Substitutions in a minibinder modelled against a bacterial cytidyltransferase-related enzyme

A helical tryptophan was the most distinctive residue of the site on the target, a bacterial cytidyltransferase-related enzyme. The site also included a glycine-alanine-phenylalanine stretch near a histidine, a patch of small hydrophobic residues and several charged side chains. The complexes were computer models, and every outcome was predicted from them, not measured.

Target sequence: MTTAITFGAFDLLHYGHLRLLARMAEMASHVIVGLATDEVIMACGKAAPFYRFEIRQEMLLHTCYVNQVLRHGSAIDGGGRVKIIQEKIDFVQSHQVNLVVMGSDWRGEYDFLKPYCDVCYLERTPDISTTKIKQQLSGAVMAD

Starting binder, 64 residues: QESLEERFRRVVAEEDPDFSEDDFLDFFALFDAANGDDYDDDSPEELIREFRRDFRRYIAARNQ

A model of the two together, with the target as the first chain:
């Protein structure tokens, strides 16, 4: 069994997300998403996610690509950096992850996981992002 | 060539020169967790813009 993990918020799940997850499912028999909590998303200065954690989790598990979702970022008290990084390492070790998959924008930034598993950076799907969707929706509403 | 983290450090230096290294690492971990799935086609520049925007909001909130 080959296990792969990716990390992120996956809010407003879109076809770029699905293409990444489909590529992960071609590379591994078990696909895990380390899913950012609502608290982590808001703690970095963002507004609350459009879909709360449980909904984002539900949507991912219905993709036929994702087999498991892990709650990522539960411990954001003092020293949160150390705990968030260690949590990624702990997930890789405890779930016997063989491969971490991230988009190429993050190239190099997940290399700290290389002592524990393979790390792969995939080319992005052009012209789509959650941020672009939110901007387009806000612009359409305001223009009306 | 220049890593994403190095670019982020420059943003922090521009926005809040007194922001500590420990605080940077804490913020970076939050940003990473919240934005790991960002796959924009303009990606390095758009991710940098998001980082700056989030950082500005983060320091404004902590100011209070």
């Amino acid at each position: 069994m080959t296990t792969a993990i990716t990390f992120g918020a996956f809010d407003l799940l879109h076809y770029g997300h699905l293409r990444l997850l489909a590529r992960m499912a071609e590379m591994a028999s078990h696909v895990i998403v380390g899913l950012a909590t609502d608290e982590v998303i808001m703690a970095c200065g963002k507004a609350a996610p459009f879909y709360r954690f449980e909904i984002r989790q539900e949507m991912l598990l219905h993709t036929c690509y994702v087999n498991q979702v892990l709650r990522h970022g539960s411990a954001i008290d003092g020293g949160g950096r150390v705990k968030i990084i260690q949590e990624k390492i702990d997930f890789v070790q405890s779930h016997q992850v063989n491969l971490v998959v991230m988009g190429s924008d993050w190239r190099g930034e997940y290399d700290f996981l290389k002592p524990y598993c393979d790390v792969c950076y995939l080319e992005r799907t052009p012209d789509i992002s959650t941020t672009k969707i939110k901007q387009q929706l806000s612009g359409a509403v305001m223009a009306d | 060539q220049e890593s994403l983290e190095e670019r982020f450090r420059r943003v922090v230096a521009e926005e809040d020169p007194d922001f500590s290294e420990d605080d940077f690492l804490d913020f970076f971990a939050l940003f990473d967790a919240a934005n790991g799935d960002d796959y924009d086609d303009d990606s390095p520049e758009e991710l940098i813009r998001e980082f700056r925007r989030d950082f500005r909001r983060y320091i404004a909130a902590r100011n209070q």

Each mutant was built on and compared with the reference, the best design up to that point. All substitutions were in the binder, and all contacts described were with the target.

(1) Isoleucine was placed at Gly36, arginine at Asp40 and tyrosine at Asp54. These had respectively made a backbone hydrogen bond to target Trp106, hydrogen bonds to Arg124 and Ser129, and a salt bridge with Lys46. The mutant ranked lower. Ile36 added packing on target Met102, Trp106 and Tyr110, but the Ser129 bond and the salt bridge disappeared, losses that may have outweighed it.

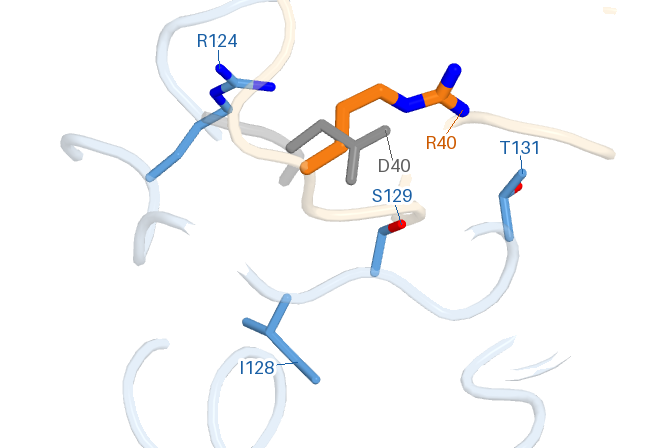
Arginine (orange) in place of Asp40 (gray), with target Arg124, Ile128, Ser129 and Thr131 (blue). Only one of the repeated predictions is pictured each time, with dashes for its possible hydrogen bonds; some don't hold up in repeat predictions, and the text doesn't count them.

(2) The binder received methionine in place of Phe27, which had packed against target Cys44, and proline in place of Glu50, which had hydrogen-bonded to Thr131. The pair was predicted to weaken binding. Met27 only grazed the cysteine, and Pro50 had no stable partner. Proline, lacking an amide hydrogen, may also have disturbed the third helix.

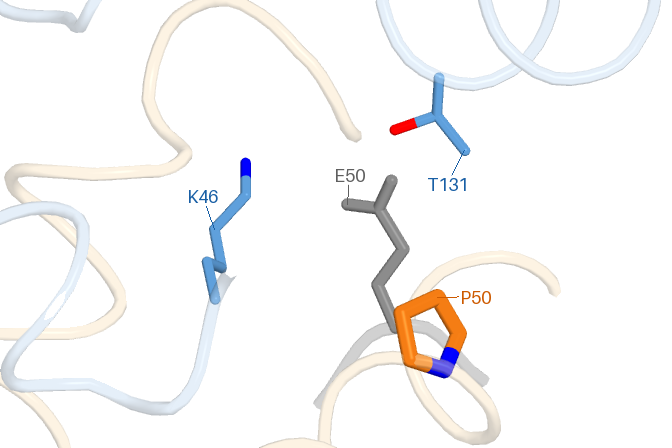
Proline in place of Glu50, with target Lys46 and Thr131.

(3) Lysine replaced Leu4, which had rested on target Trp106 and Glu109, and tryptophan replaced Leu25, a neighbour of target Arg81. This mutant scored below the reference. Trp25 kept its contact, whereas Lys4 moved to target Asp105 and hydrogen-bonded to its backbone. Losing hydrophobic cover on Trp106 was a plausible cost.

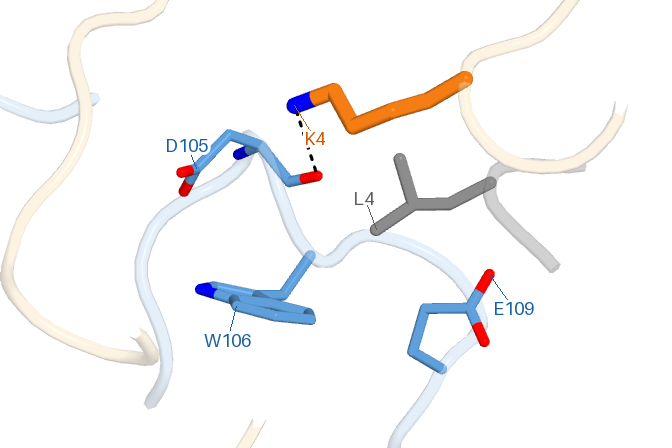
Lysine in place of Leu4, with target Asp105, Trp106 and Glu109.

(4) This mutant had phenylalanine in place of Leu4 and glutamate in place of both Asp26 and Asp37. Leu4 had touched target Trp106 and Glu109, Asp26 had bonded to the Arg81 backbone, and Asp37 to His17 and the Ala9 and Phe10 backbone. It was a poorer predicted binder. Phe4 shifted to target Asp105, Glu26 lost its bond, and Glu37 kept the His17 bond but lost those to Ala9 and Phe10. The extra methylene probably misplaced the carboxylate of Glu37.

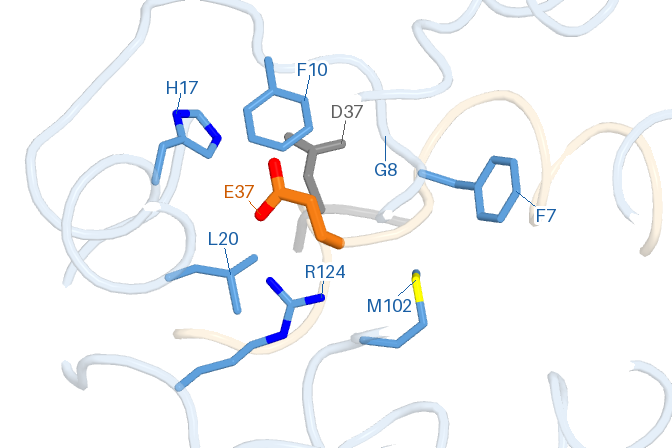
Glutamate in place of Asp37, with target residues including Gly8, Phe10, His17 and Arg124.

(5) Alanine was introduced at Asp40, the partner of target Arg124 and Ser129, and glutamate at Leu47, which had packed on Trp106. The combination was predicted to be damaging. Ala40 lost both hydrogen bonds, and Glu47 traded nonpolar packing for a probably repulsive position beside target Asp105.

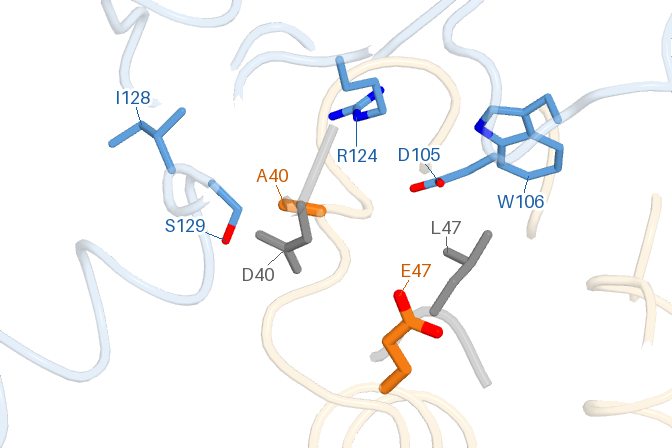
Alanine in place of Asp40 and glutamate in place of Leu47, with target Asp105, Trp106, Arg124 and Ser129.

(6) The substitutions were alanine in place of Asp16, which had no lasting target contact, and isoleucine in place of Phe28, which had brushed target Glu109. The mutant ranked higher and became the reference. Neither position gained contacts. Binder Asp32 exchanged its salt bridge with target Lys88 for packing on the like-charged Glu109 and bonded to Tyr110 through its backbone instead, which did not obviously explain the gain.

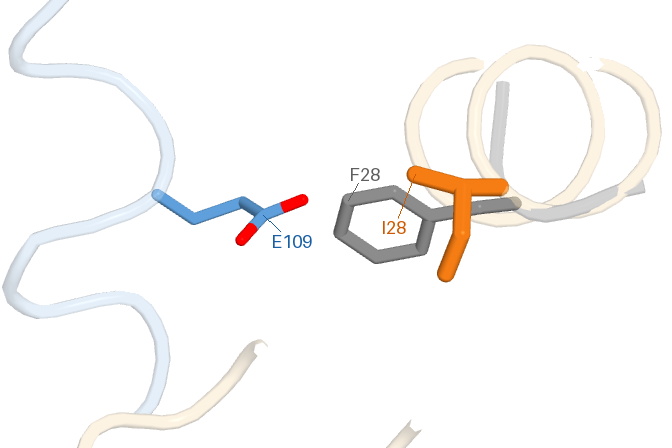
Isoleucine in place of Phe28, with target Glu109.

(7) Serine replaced Asp41 and tyrosine replaced Arg57, which had packed on target Pro126 and Gly45 respectively. The result scored far below the reference. Ser41 made a backbone hydrogen bond to target Arg124, Tyr57 stayed on Gly45, and binder Asp32 returned to its earlier partners. These modest shifts left the size of the drop unexplained.

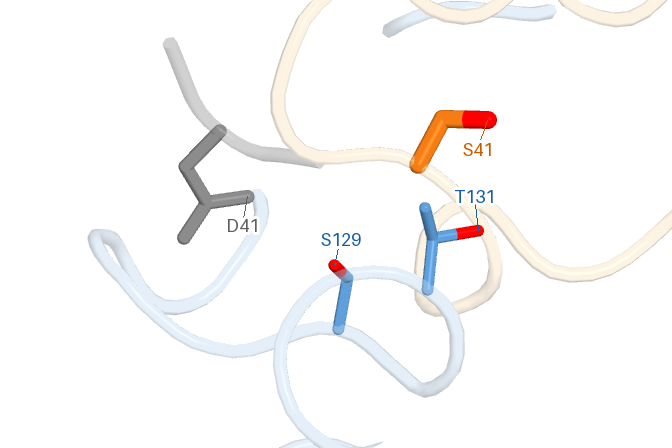
Serine in place of Asp41, with target Ser129 and Thr131 and the old binder laid onto the new pose.

(8) The binder carried phenylalanine in place of Ala29, which had sat against target Arg81 and Ile84, and leucine in place of Gly36, whose backbone had bonded to Trp106. The mutant ranked much lower. It could not be placed reliably on the target, so new contacts were unknown. Crowding at either formerly small residue was a possible cause.

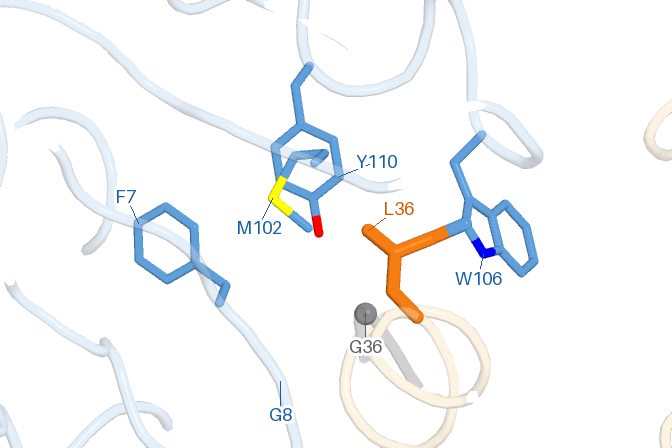
Leucine in place of Gly36, with target Phe7, Gly8, Met102, Trp106 and Tyr110.

(9) Isoleucine was placed at Leu4, which had packed on target Trp106 and Glu109, and glutamine at Tyr39, which had contacted Leu20 and Arg124 and bonded to the Gly16 backbone. These substitutions were predicted to strengthen binding and were carried forward. Ile4 made only glancing contact, while Gln39 hydrogen-bonded to the backbone of both target Gly16 and Thr125. Its flexible amide may have suited this polar surface better than a ring.

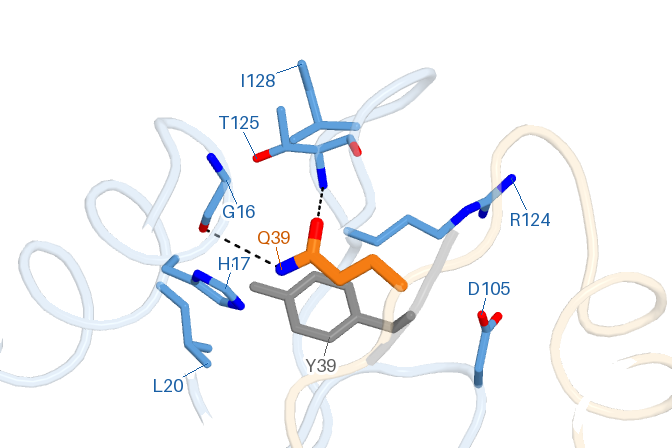
Glutamine in place of Tyr39, with target residues including Gly16, Leu20, Arg124 and Thr125.

(10) Proline replaced Asp26, by then salt-bridged to target Arg81, and asparagine replaced Arg57, which had packed on Gly45 and bonded to its backbone. A far poorer predicted binder resulted. Asn57 preserved both interactions, but Pro26 lost touch with the target, and binder Tyr58 left target Cys44. The missing bridge and a proline within the second helix were the likelier causes.

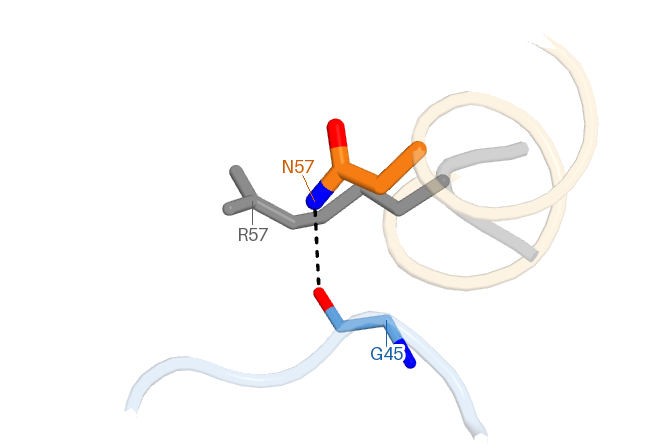
Asparagine in place of Arg57, with target Gly45.

(11) This mutant combined tyrosine in place of Ile28, aspartate in place of Ala29 and glutamine in place of Arg57. Ile28 had grazed target Glu109, Ala29 had packed on Arg81, Ile84 and Ile85, and Arg57 had bonded to Gly45. It ranked lower. Tyr28 gained a hydrogen bond to target Glu109 and Asp29 a salt bridge with Arg81. These perhaps failed to offset the lost Gly45 bond and the loss of binder Leu30 packing on target Val40 and Ile84.

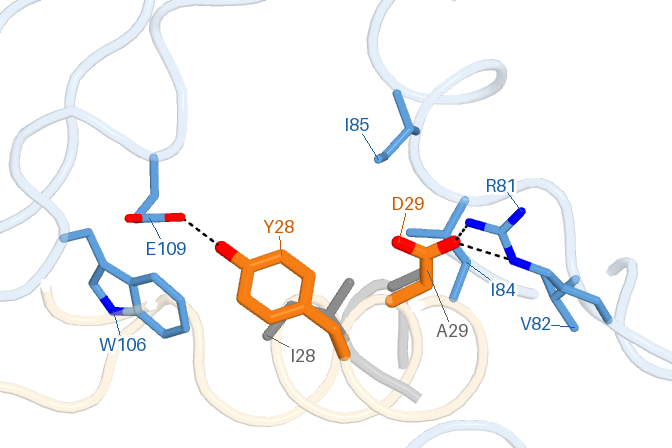
Aspartate in place of Ala29 and tyrosine in place of Ile28, with target Arg81, Ile84, Ile85 and Glu109.

(12) Leucine was restored at Ile4, with aspartate in place of Ala29 and glycine in place of Ser43. Ile4 had lightly touched target Trp106 and its neighbours, Ala29 had lain against Arg81, Ile84 and Ile85, and Ser43 had brushed Asp105. The set was predicted to be advantageous and formed the new reference. Leu4 packed on target Trp106, Asp29 stayed on both isoleucines without a salt bridge, and binder Phe31 and Ala34 reached target Cys44. Better nonpolar packing was a likely reason, though no substitution could be credited alone.

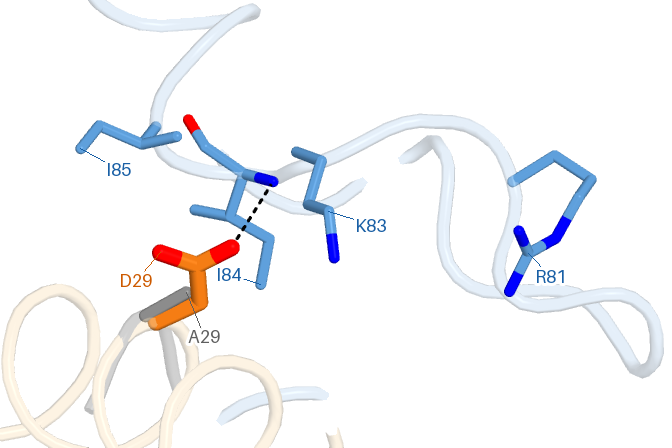
Aspartate in place of Ala29, with target Arg81, Lys83, Ile84 and Ile85.

(13) Leucine replaced Gly36, histidine Asp40 and tyrosine Pro44. Gly36 had bonded to target Trp106, while the other two by then only skimmed the surface around Asp105. The mutant was predicted to weaken binding greatly. Leu36 packed on target Phe7, Met102, Trp106 and Tyr110, and His40 and Tyr44 engaged Asp105, but binder Phe31 left target Cys44. The added bulk may have displaced the second helix or strained the following loop.

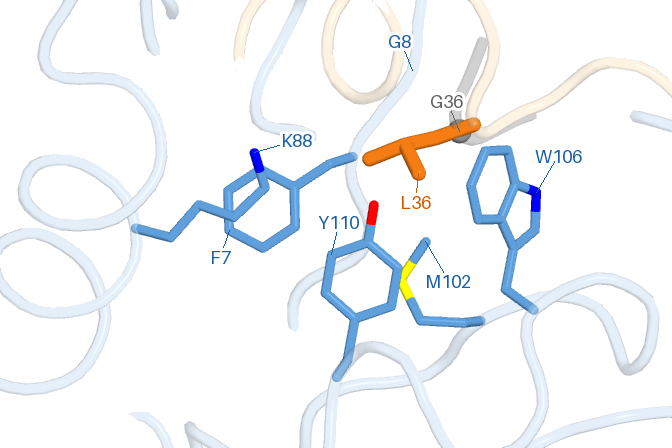
Leucine in place of Gly36, with target residues including Phe7, Met102, Trp106 and Tyr110.

(14) Alanine was introduced at Asp32, which had contacted target Trp106, Glu109 and Tyr110, and at Asp54, which had packed on Cys44 and salt-bridged Lys46. The mutant scored below the reference. Ala32 retained the Trp106 and Tyr110 contacts, whereas Ala54 made little contact. Losing the bridge probably cost more than was gained by removing a like charge near target Glu109.

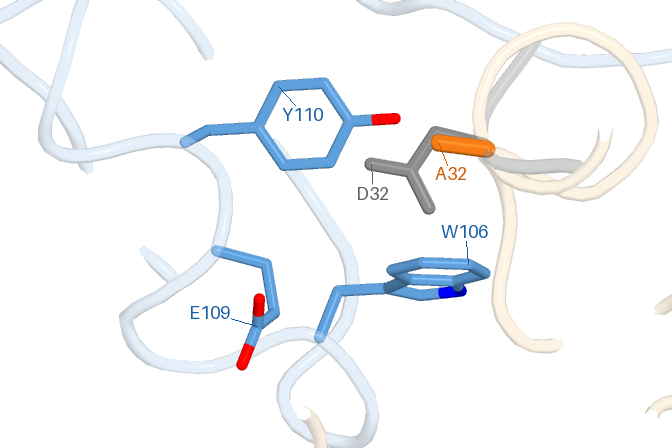
Alanine in place of Asp32, with target Trp106, Glu109 and Tyr110.

(15) The binder received serine in place of Pro44, marginally in contact with target Asp105, and isoleucine in place of Leu47, which had packed on Asp105 and Trp106. It ranked lower. Both positions kept their partners, but binder Phe31 and Ala34 lost target Cys44, suggesting an indirect effect on the fit.

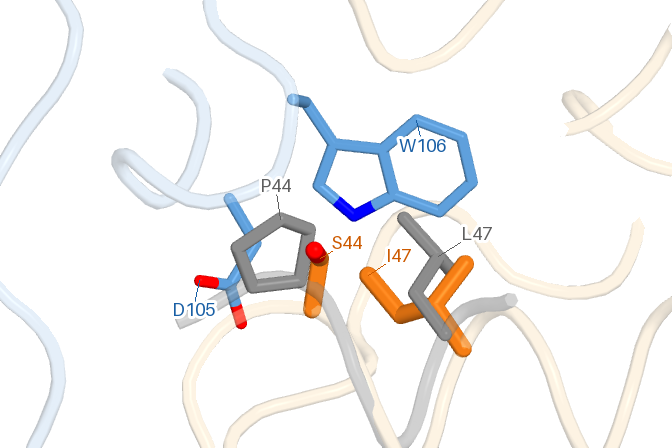
Isoleucine in place of Leu47 and serine in place of Pro44, with target Asp105 and Trp106.

(16) Glutamate replaced Asp41, by then salt-bridged to target Arg124, and isoleucine again replaced Leu47 beside Asp105 and Trp106. The pair was predicted to be damaging. Ile47 kept its contacts, but Glu41 lost the bridge despite its unchanged charge, so side-chain length may have mattered.

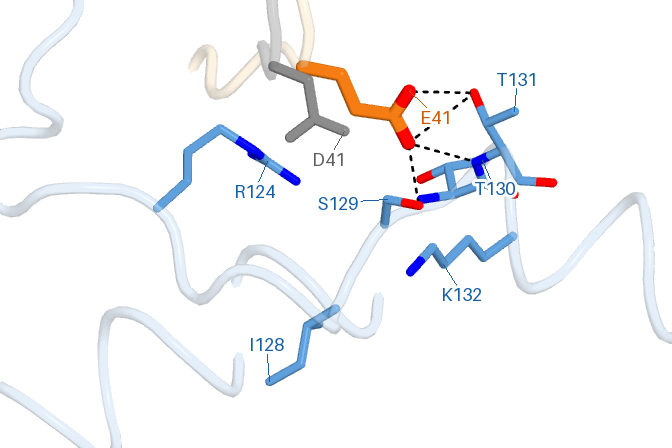
Glutamate in place of Asp41, with target residues including Arg124 and Lys132.

(17) The substitutions were methionine in place of Phe31, which had spanned target Cys44 and Trp106, and glutamate in place of Asp38, which had grazed Asp105 and Trp106. The mutant ranked far lower. Glu38 gained a backbone hydrogen bond to target Trp106, but Met31 reached only the tryptophan, and binder Asp32 and Ala34 lost packing. The rigid ring had probably helped seat this helix.

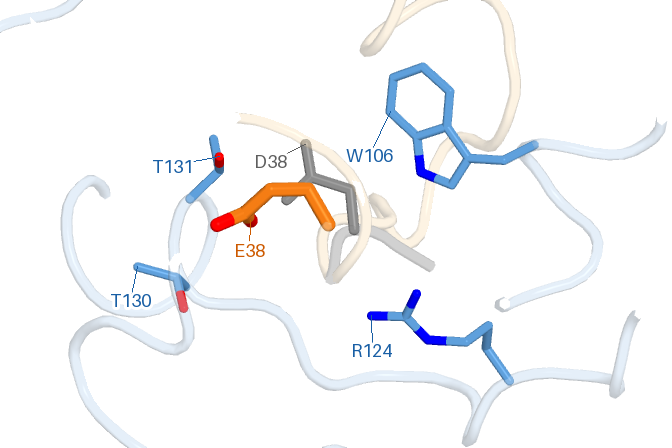
Glutamate in place of Asp38, with target Trp106, Arg124, Thr130 and Thr131.

(18) Tryptophan replaced Asp42, which had no persistent target contact, and methionine replaced Glu50, by then salt-bridged to target Lys46. This was a poorer predicted binder. Trp42 found no partner and the neutral Met50 could not keep the bridge, a likely source of the decline.

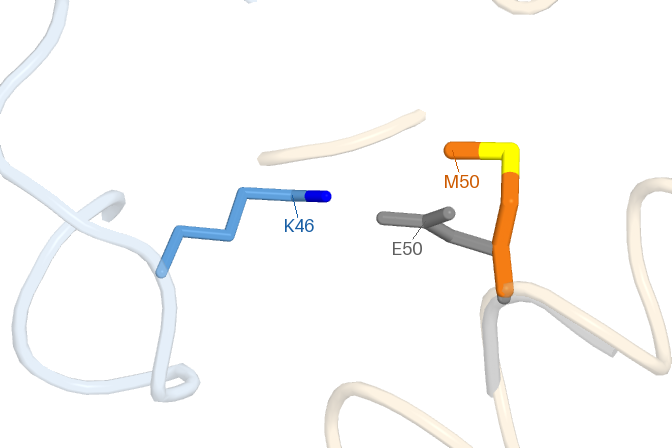
Methionine in place of Glu50, with target Lys46.

Mutant 12 was the best design overall. It ranked far above the start, with a confidently predicted interface, and differed from it by Ala16, Ile28, Asp29, Gln39 and Gly43.

Final binder: QESLEERFRRVVAEEAPDFSEDDFLDFIDLFDAANGDDQDDDGPEELIREFRRDFRRYIAARNQ

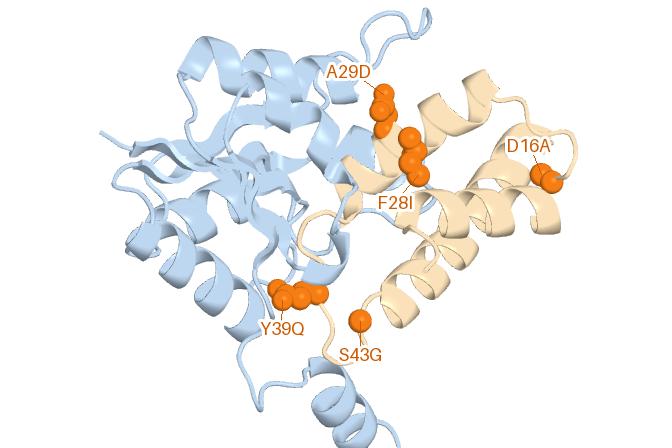
The final complex, with the target pale blue, the binder pale orange and side chains differing from the start as orange spheres.

Because substitutions were always combined, preferences at individual positions remained inferences. The predictions favored hydrophobic cover on two parts of the target: binder Leu4, Phe31 and Leu47 on Trp106, and binder Phe27, Leu30, Phe31 and Ala34 around Cys44. They also favored precisely placed carboxylates, with binder Asp37 against target His17 and the Ala9 and Phe10 backbone, Asp41 against Arg124, and Glu50 and Asp54 against Lys46. Small residues at binder position 29, glycine at 36, glutamine at 39 and arginine at 57 completed the preferred pattern.

The predictions disfavored mutants that enlarged binder Gly36, lengthened Asp37 or Asp41, exchanged the interface phenylalanines for methionine, put charges at positions 4 or 47, introduced proline into the helices or removed a partner of target Lys46.